The target is a MarR family winged helix-turn-helix transcriptional regulator from Apilactobacillus kunkeei.

Target sequence: MHPTNLQNNLISMQISVIDFLTLFKDQEMFQKDIEHEFNIRRSTASTLLKRMEDKGLIRRAESNKDARQKQVILTDLAVQYEDDIQKFKVETQQQIHSFLSDEEYASLESSLDKIIKHMGD

Starting nanobody, numbered sequentially along the chain: QVQLVESGGGLVQAGDSLRLSCAASGRTFERLSLGWFRQAPGKERERVASILRAGDRTDYADSVKGRFTISRDNAKRTLYLQMNTLKPEDTAVYYCAANVAFLLNYWGQGTQVTVSS

All structures and binding effects described here are predicted by computation rather than measured in the laboratory.

The first step combines L52I in the binder's CDR2 with A98L in CDR3. L52 rests against the target's F20, F24, M29 and D33, while A98 only grazes its L23. The variant is predicted to perform worse than the parent, the best design so far. No reliable pose emerges; either isoleucine's branching or the added bulk at 98 may disturb the fit.

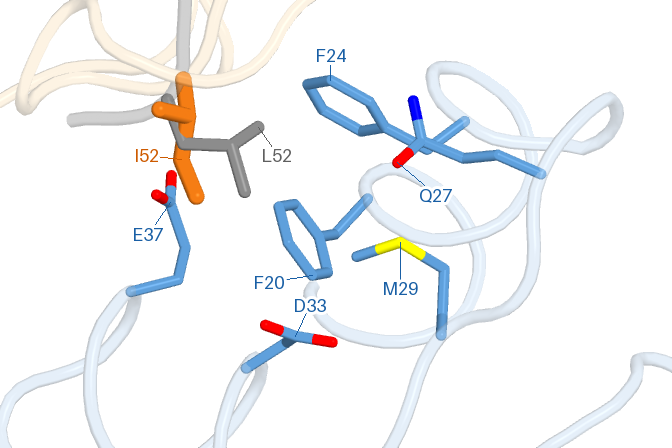
L52I near target F20, F24, M29 and D33, with the old side chain gray, the new one orange and target residues blue. Throughout, dashed lines are the polar contacts of just the one model drawn; some don't hold up in repeat predictions, and the text doesn't count them.

Step 2 makes R57H and D59N in CDR2. R57 forms a salt bridge with target D33, hydrogen-bonds to the E28 backbone and lies against F30; D59 contacts Q27 and pairs with the target's K65. With these edits, predicted binding is greatly impaired. The variant cannot be placed with confidence, plausibly because two complementary charges vanish together.

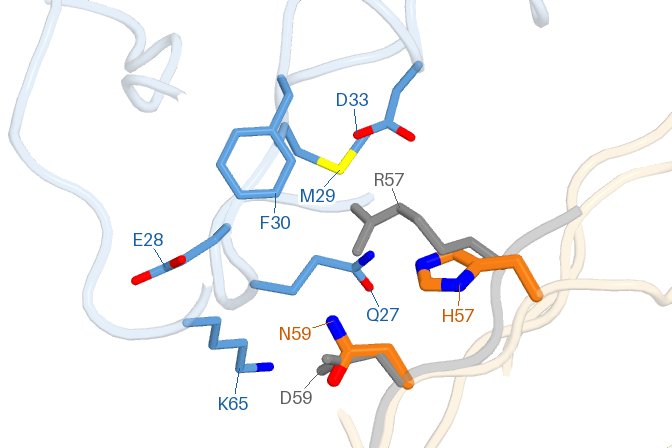
R57H and D59N beside target Q27, E28, F30, D33 and K65.

Step 3, R53S, replaces a CDR2 arginine that hydrogen-bonds to the backbone of target E37. The edit pushes predicted binding downward and leaves the pose uncertain. Serine is probably too short to reach this helix.

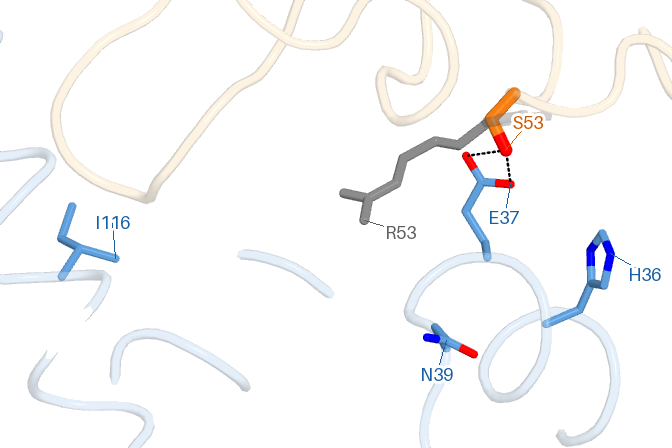
R53S with target H36, E37 and N39.

Step 4 pairs R27E in CDR1 with N105R in CDR3. R27 forms a salt bridge with target D113, while N105 contacts D19 and L23 and hydrogen-bonds to the D19 backbone. The pair appears to leave predicted affinity far lower, with no dependable pose. Glutamate may repel D113, and arginine may be too large at 105.

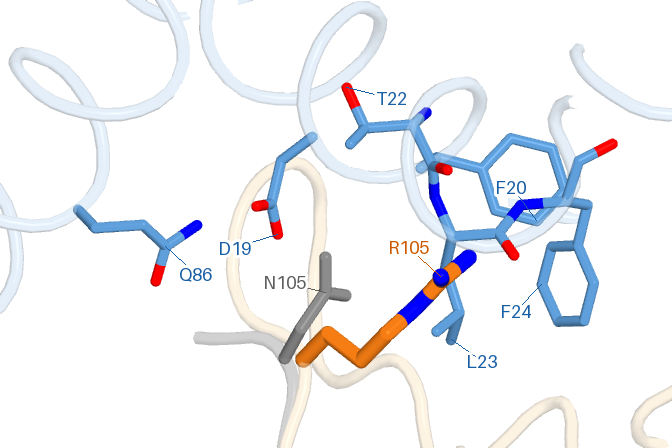
N105R among target D19, F20 and L23.

In step 5, R57L alone replaces the arginine that engages target E28, F30 and D33. The predicted effect is strongly detrimental, and no convincing complex forms. Leucine offers neither charge nor a side-chain hydrogen bond, suggesting that hydrophobic contact cannot substitute for them here.

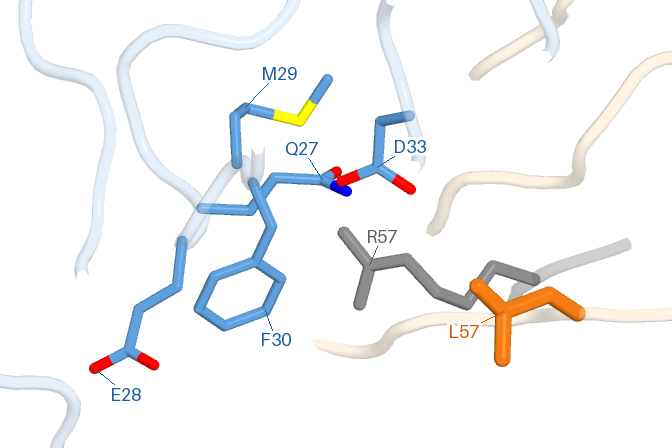
R57L facing target E28, F30 and D33.

Step 6 introduces S33Y in CDR1, where serine sits against target F24 and hydrogen-bonds to E37. This variant is expected to bind less well than the parent. Its pose is unresolved, but a tyrosine ring probably overfills a space suited to a small hydroxyl side chain.

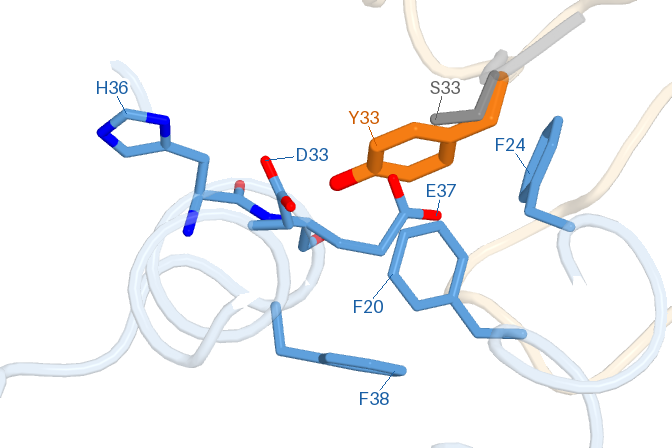
S33Y near target F20, F24 and E37.

Step 7 makes L104D and N105W in CDR3. L104 leans on target K89, and N105 on D19 and L23. The computed verdict is a large impairment. Without a trustworthy pose, crowding by tryptophan and repulsion between the new aspartate and target D19 remain conjectures.

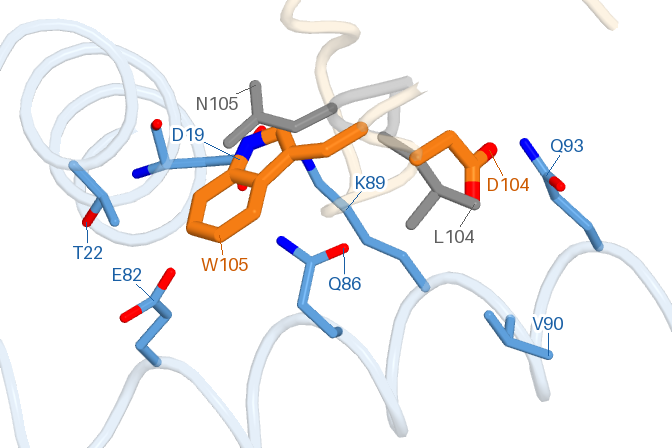
L104D and N105W with target D19, Q86 and K89.

Step 8 combines R31L in CDR1 with L104G. R31 lies along target K117 and hydrogen-bonds to its backbone, while L104 contacts K89. The edits push predicted binding sharply upward, and the variant becomes the parent. L31 has no persistent contact in this model and G104 only brushes D19, but the binder's R53 and A101 now pack against target E37. Glycine may let CDR3 settle, or removing arginine may relieve repulsion from K117; the contacts do not decide the matter.

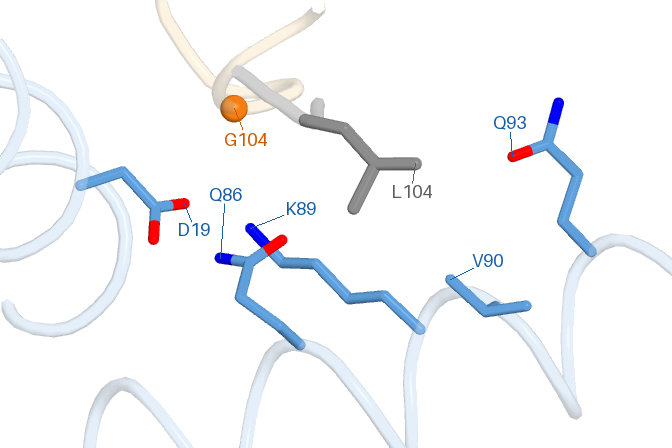
L104G beside target D19 and K89.

Step 9 makes R27K and D59K. In this parent R27 has no stable contact, whereas D59 still meets target Q27 and K65. Predicted affinity ends up much lower. K27 scarcely reaches D113, and K59 keeps the Q27 contact but sets a positive charge beside the target's K65. Turning attraction into repulsion is the likelier cause, though neither edit is isolated.

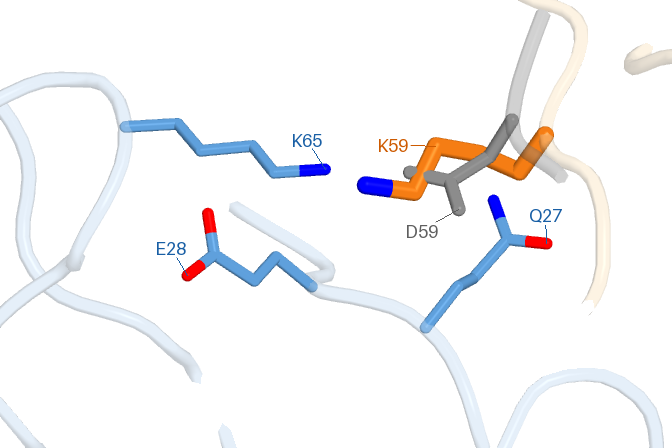
D59K with target Q27, E28 and K65.

Step 10 introduces T28R and L34Y in CDR1. T28 makes no lasting contact, and L34 just reaches target F24. The predicted effect is about neutral, so the parent stays. R28 skims K117, Y34 remains marginal at F24, and the binder's A101 loses its packing on E37. The larger side chains apparently find little to grip.

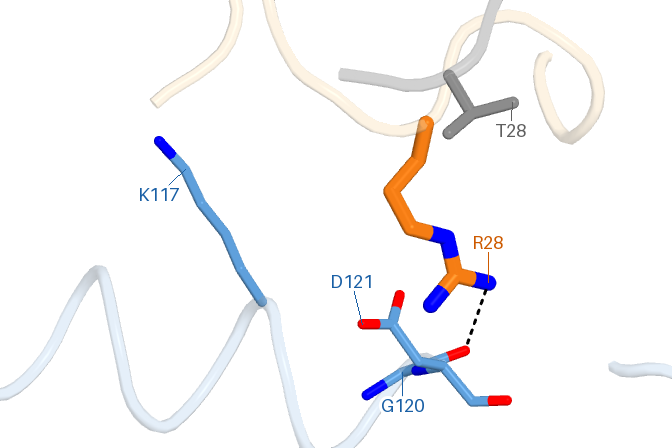
T28R near target K117, G120 and D121.

Step 11 combines R57N with N99R in CDR3. R57 bonds to target E28 and D33, and N99 packs against F20. The variant is predicted to perform worse than the parent. N57 retains only a hydrogen bond to D33. R99 gains salt bridges with D19 and E37, a hydrogen bond to the S16 backbone and wider packing, but approaches the like-charged K89, while the binder's N105 loses hold of D19. The new contacts seemingly fail to repay these costs.

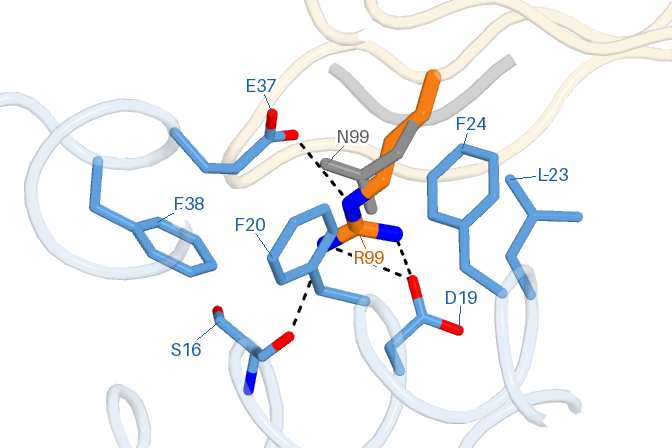
N99R among target S16, D19, F20, L23 and E37.

Step 12, L103S, changes a CDR3 leucine with no consistent target contact in the parent. Predicted binding improves, and the edit is carried forward. The S103 backbone hydrogen-bonds to target K89, and the binder's T28 gains packing and a backbone hydrogen bond with D113. A small polar residue may let the loop seat better than an unengaged hydrophobic one.

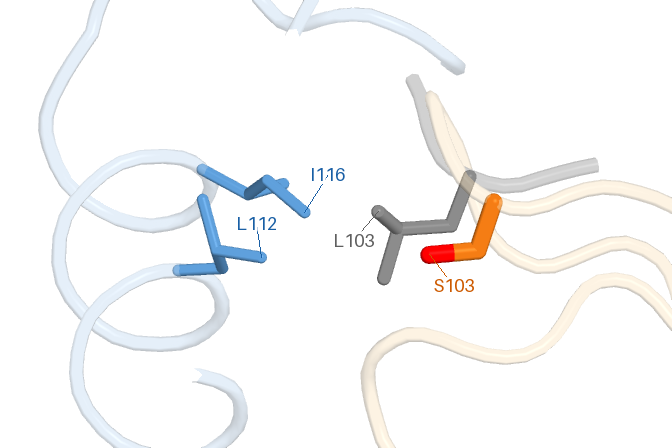
L103S with target L112 and I116.

Step 13 makes A54G in CDR2 and V100L in CDR3. A54 rests on target H36, while V100 has no regular partner. Together they move predicted binding upward, and both are kept. G54 now only brushes H36, and L100 lightly touches E37, D113 and I116. The binder also loses L52's contact with F20, R53's hydrogen bond to E37 and framework R47's backbone bond with D26, so the contacts do not explain the gain.

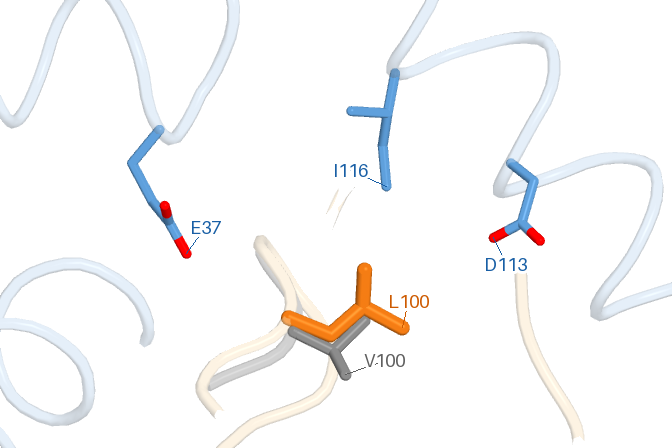
V100L near target E37, D113 and I116.

Step 14 pairs S50F in CDR2 with N99V. S50 contacts target F24 and hydrogen-bonds to Q27, and N99 lies against F20. Expected affinity falls far below the parent's, and no credible pose remains. Phenylalanine may crowd F24 while forfeiting the hydrogen bond, although valine could also contribute.

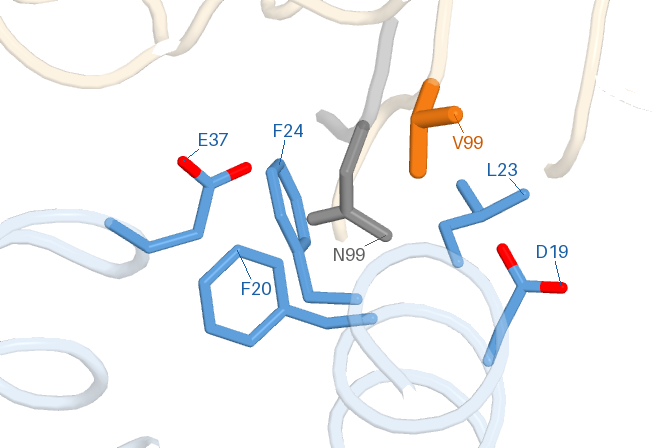
N99V with target F20, L23, F24 and E37.

Step 15, N105S, shortens the residue that contacts target D19 and L23. The computed effect is roughly neutral, and the parent is retained. S105 only skims D19, L23 and K89. Elsewhere, the binder's N99 gains a hydrogen bond to E37 and R27 packs on D113, while A101 loses contact with E37. The asparagine's interactions thus seem replaceable.

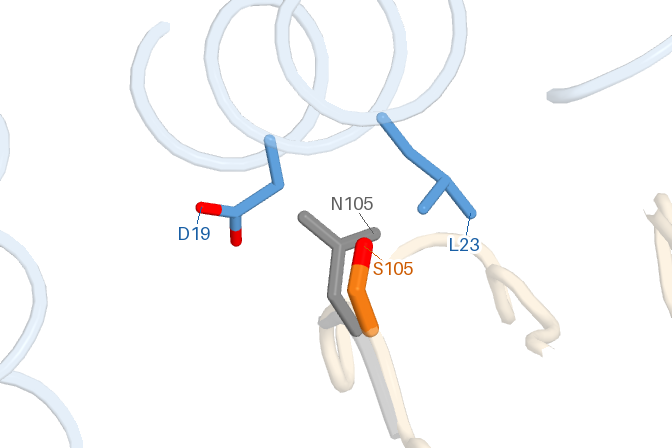
N105S beside target D19 and L23.

Step 16 combines the reversion L31R with R57S. L31 by now packs against target D113, I116 and K117, and R57 engages E28, F30 and D33. The variant is predicted to bind less well than the parent. R31 finds no stable partner, S57 hardly reaches D33, and the binder's Q1 and R27 lose their hold on target E109. Weakened contacts at both sites probably contribute.

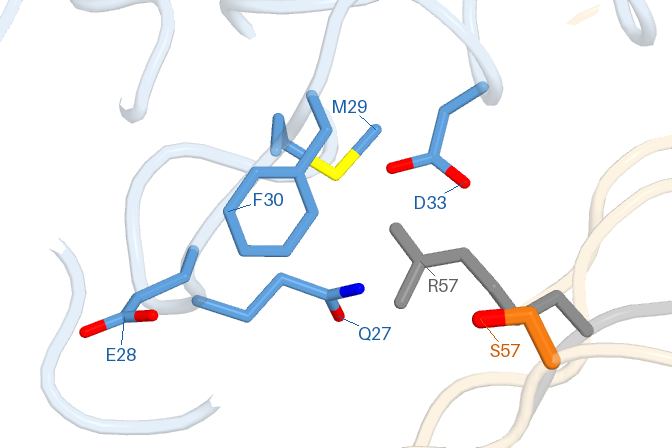
R57S facing target E28, F30 and D33.

The best design is therefore that of step 13, carrying R31L, A54G, V100L, L103S and L104G. It has a confidently modelled interface and is predicted to bind far better than the starting nanobody.

Final sequence: QVQLVESGGGLVQAGDSLRLSCAASGRTFELLSLGWFRQAPGKERERVASILRGGDRTDYADSVKGRFTISRDNAKRTLYLQMNTLKPEDTAVYYCAANLAFSGNYWGQGTQVTVSS

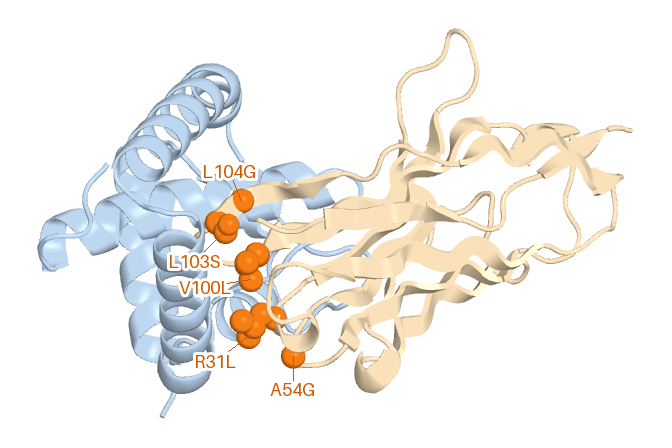
The final complex, with the target pale blue, the binder pale orange and side chains that differ from the start as orange spheres.

For this target, the predictions favor long, positive arginines in CDR2: R57 against target D33 and the E28 backbone, and R53 reaching the backbone around H36 and E37. Every variant replacing either fares worse. They also favor an acidic residue at 59, opposite the target's K65. Target F24 is met by the binder's L52 and by small hydroxyl side chains at 33 and 50, which hydrogen-bond to E37 and Q27.

Nonpolar contacts complete the modelled interface: binder F37 and W107 cover target L23, F102 lies against M13, F38, I116 and M119, and L31 meets I116 and K117. Nearby, binder R27 pairs with target E109 and D113. In CDR3 the predictions favor serine at 103 and accept asparagine or serine at 105; G104, like L31, G54 and L100, is supported only as part of a pair. They argue against aromatic bulk at 33 and, with less certainty because those edits are paired, against large residues at 50, 99 and 105 and charge reversals at 27 and 59.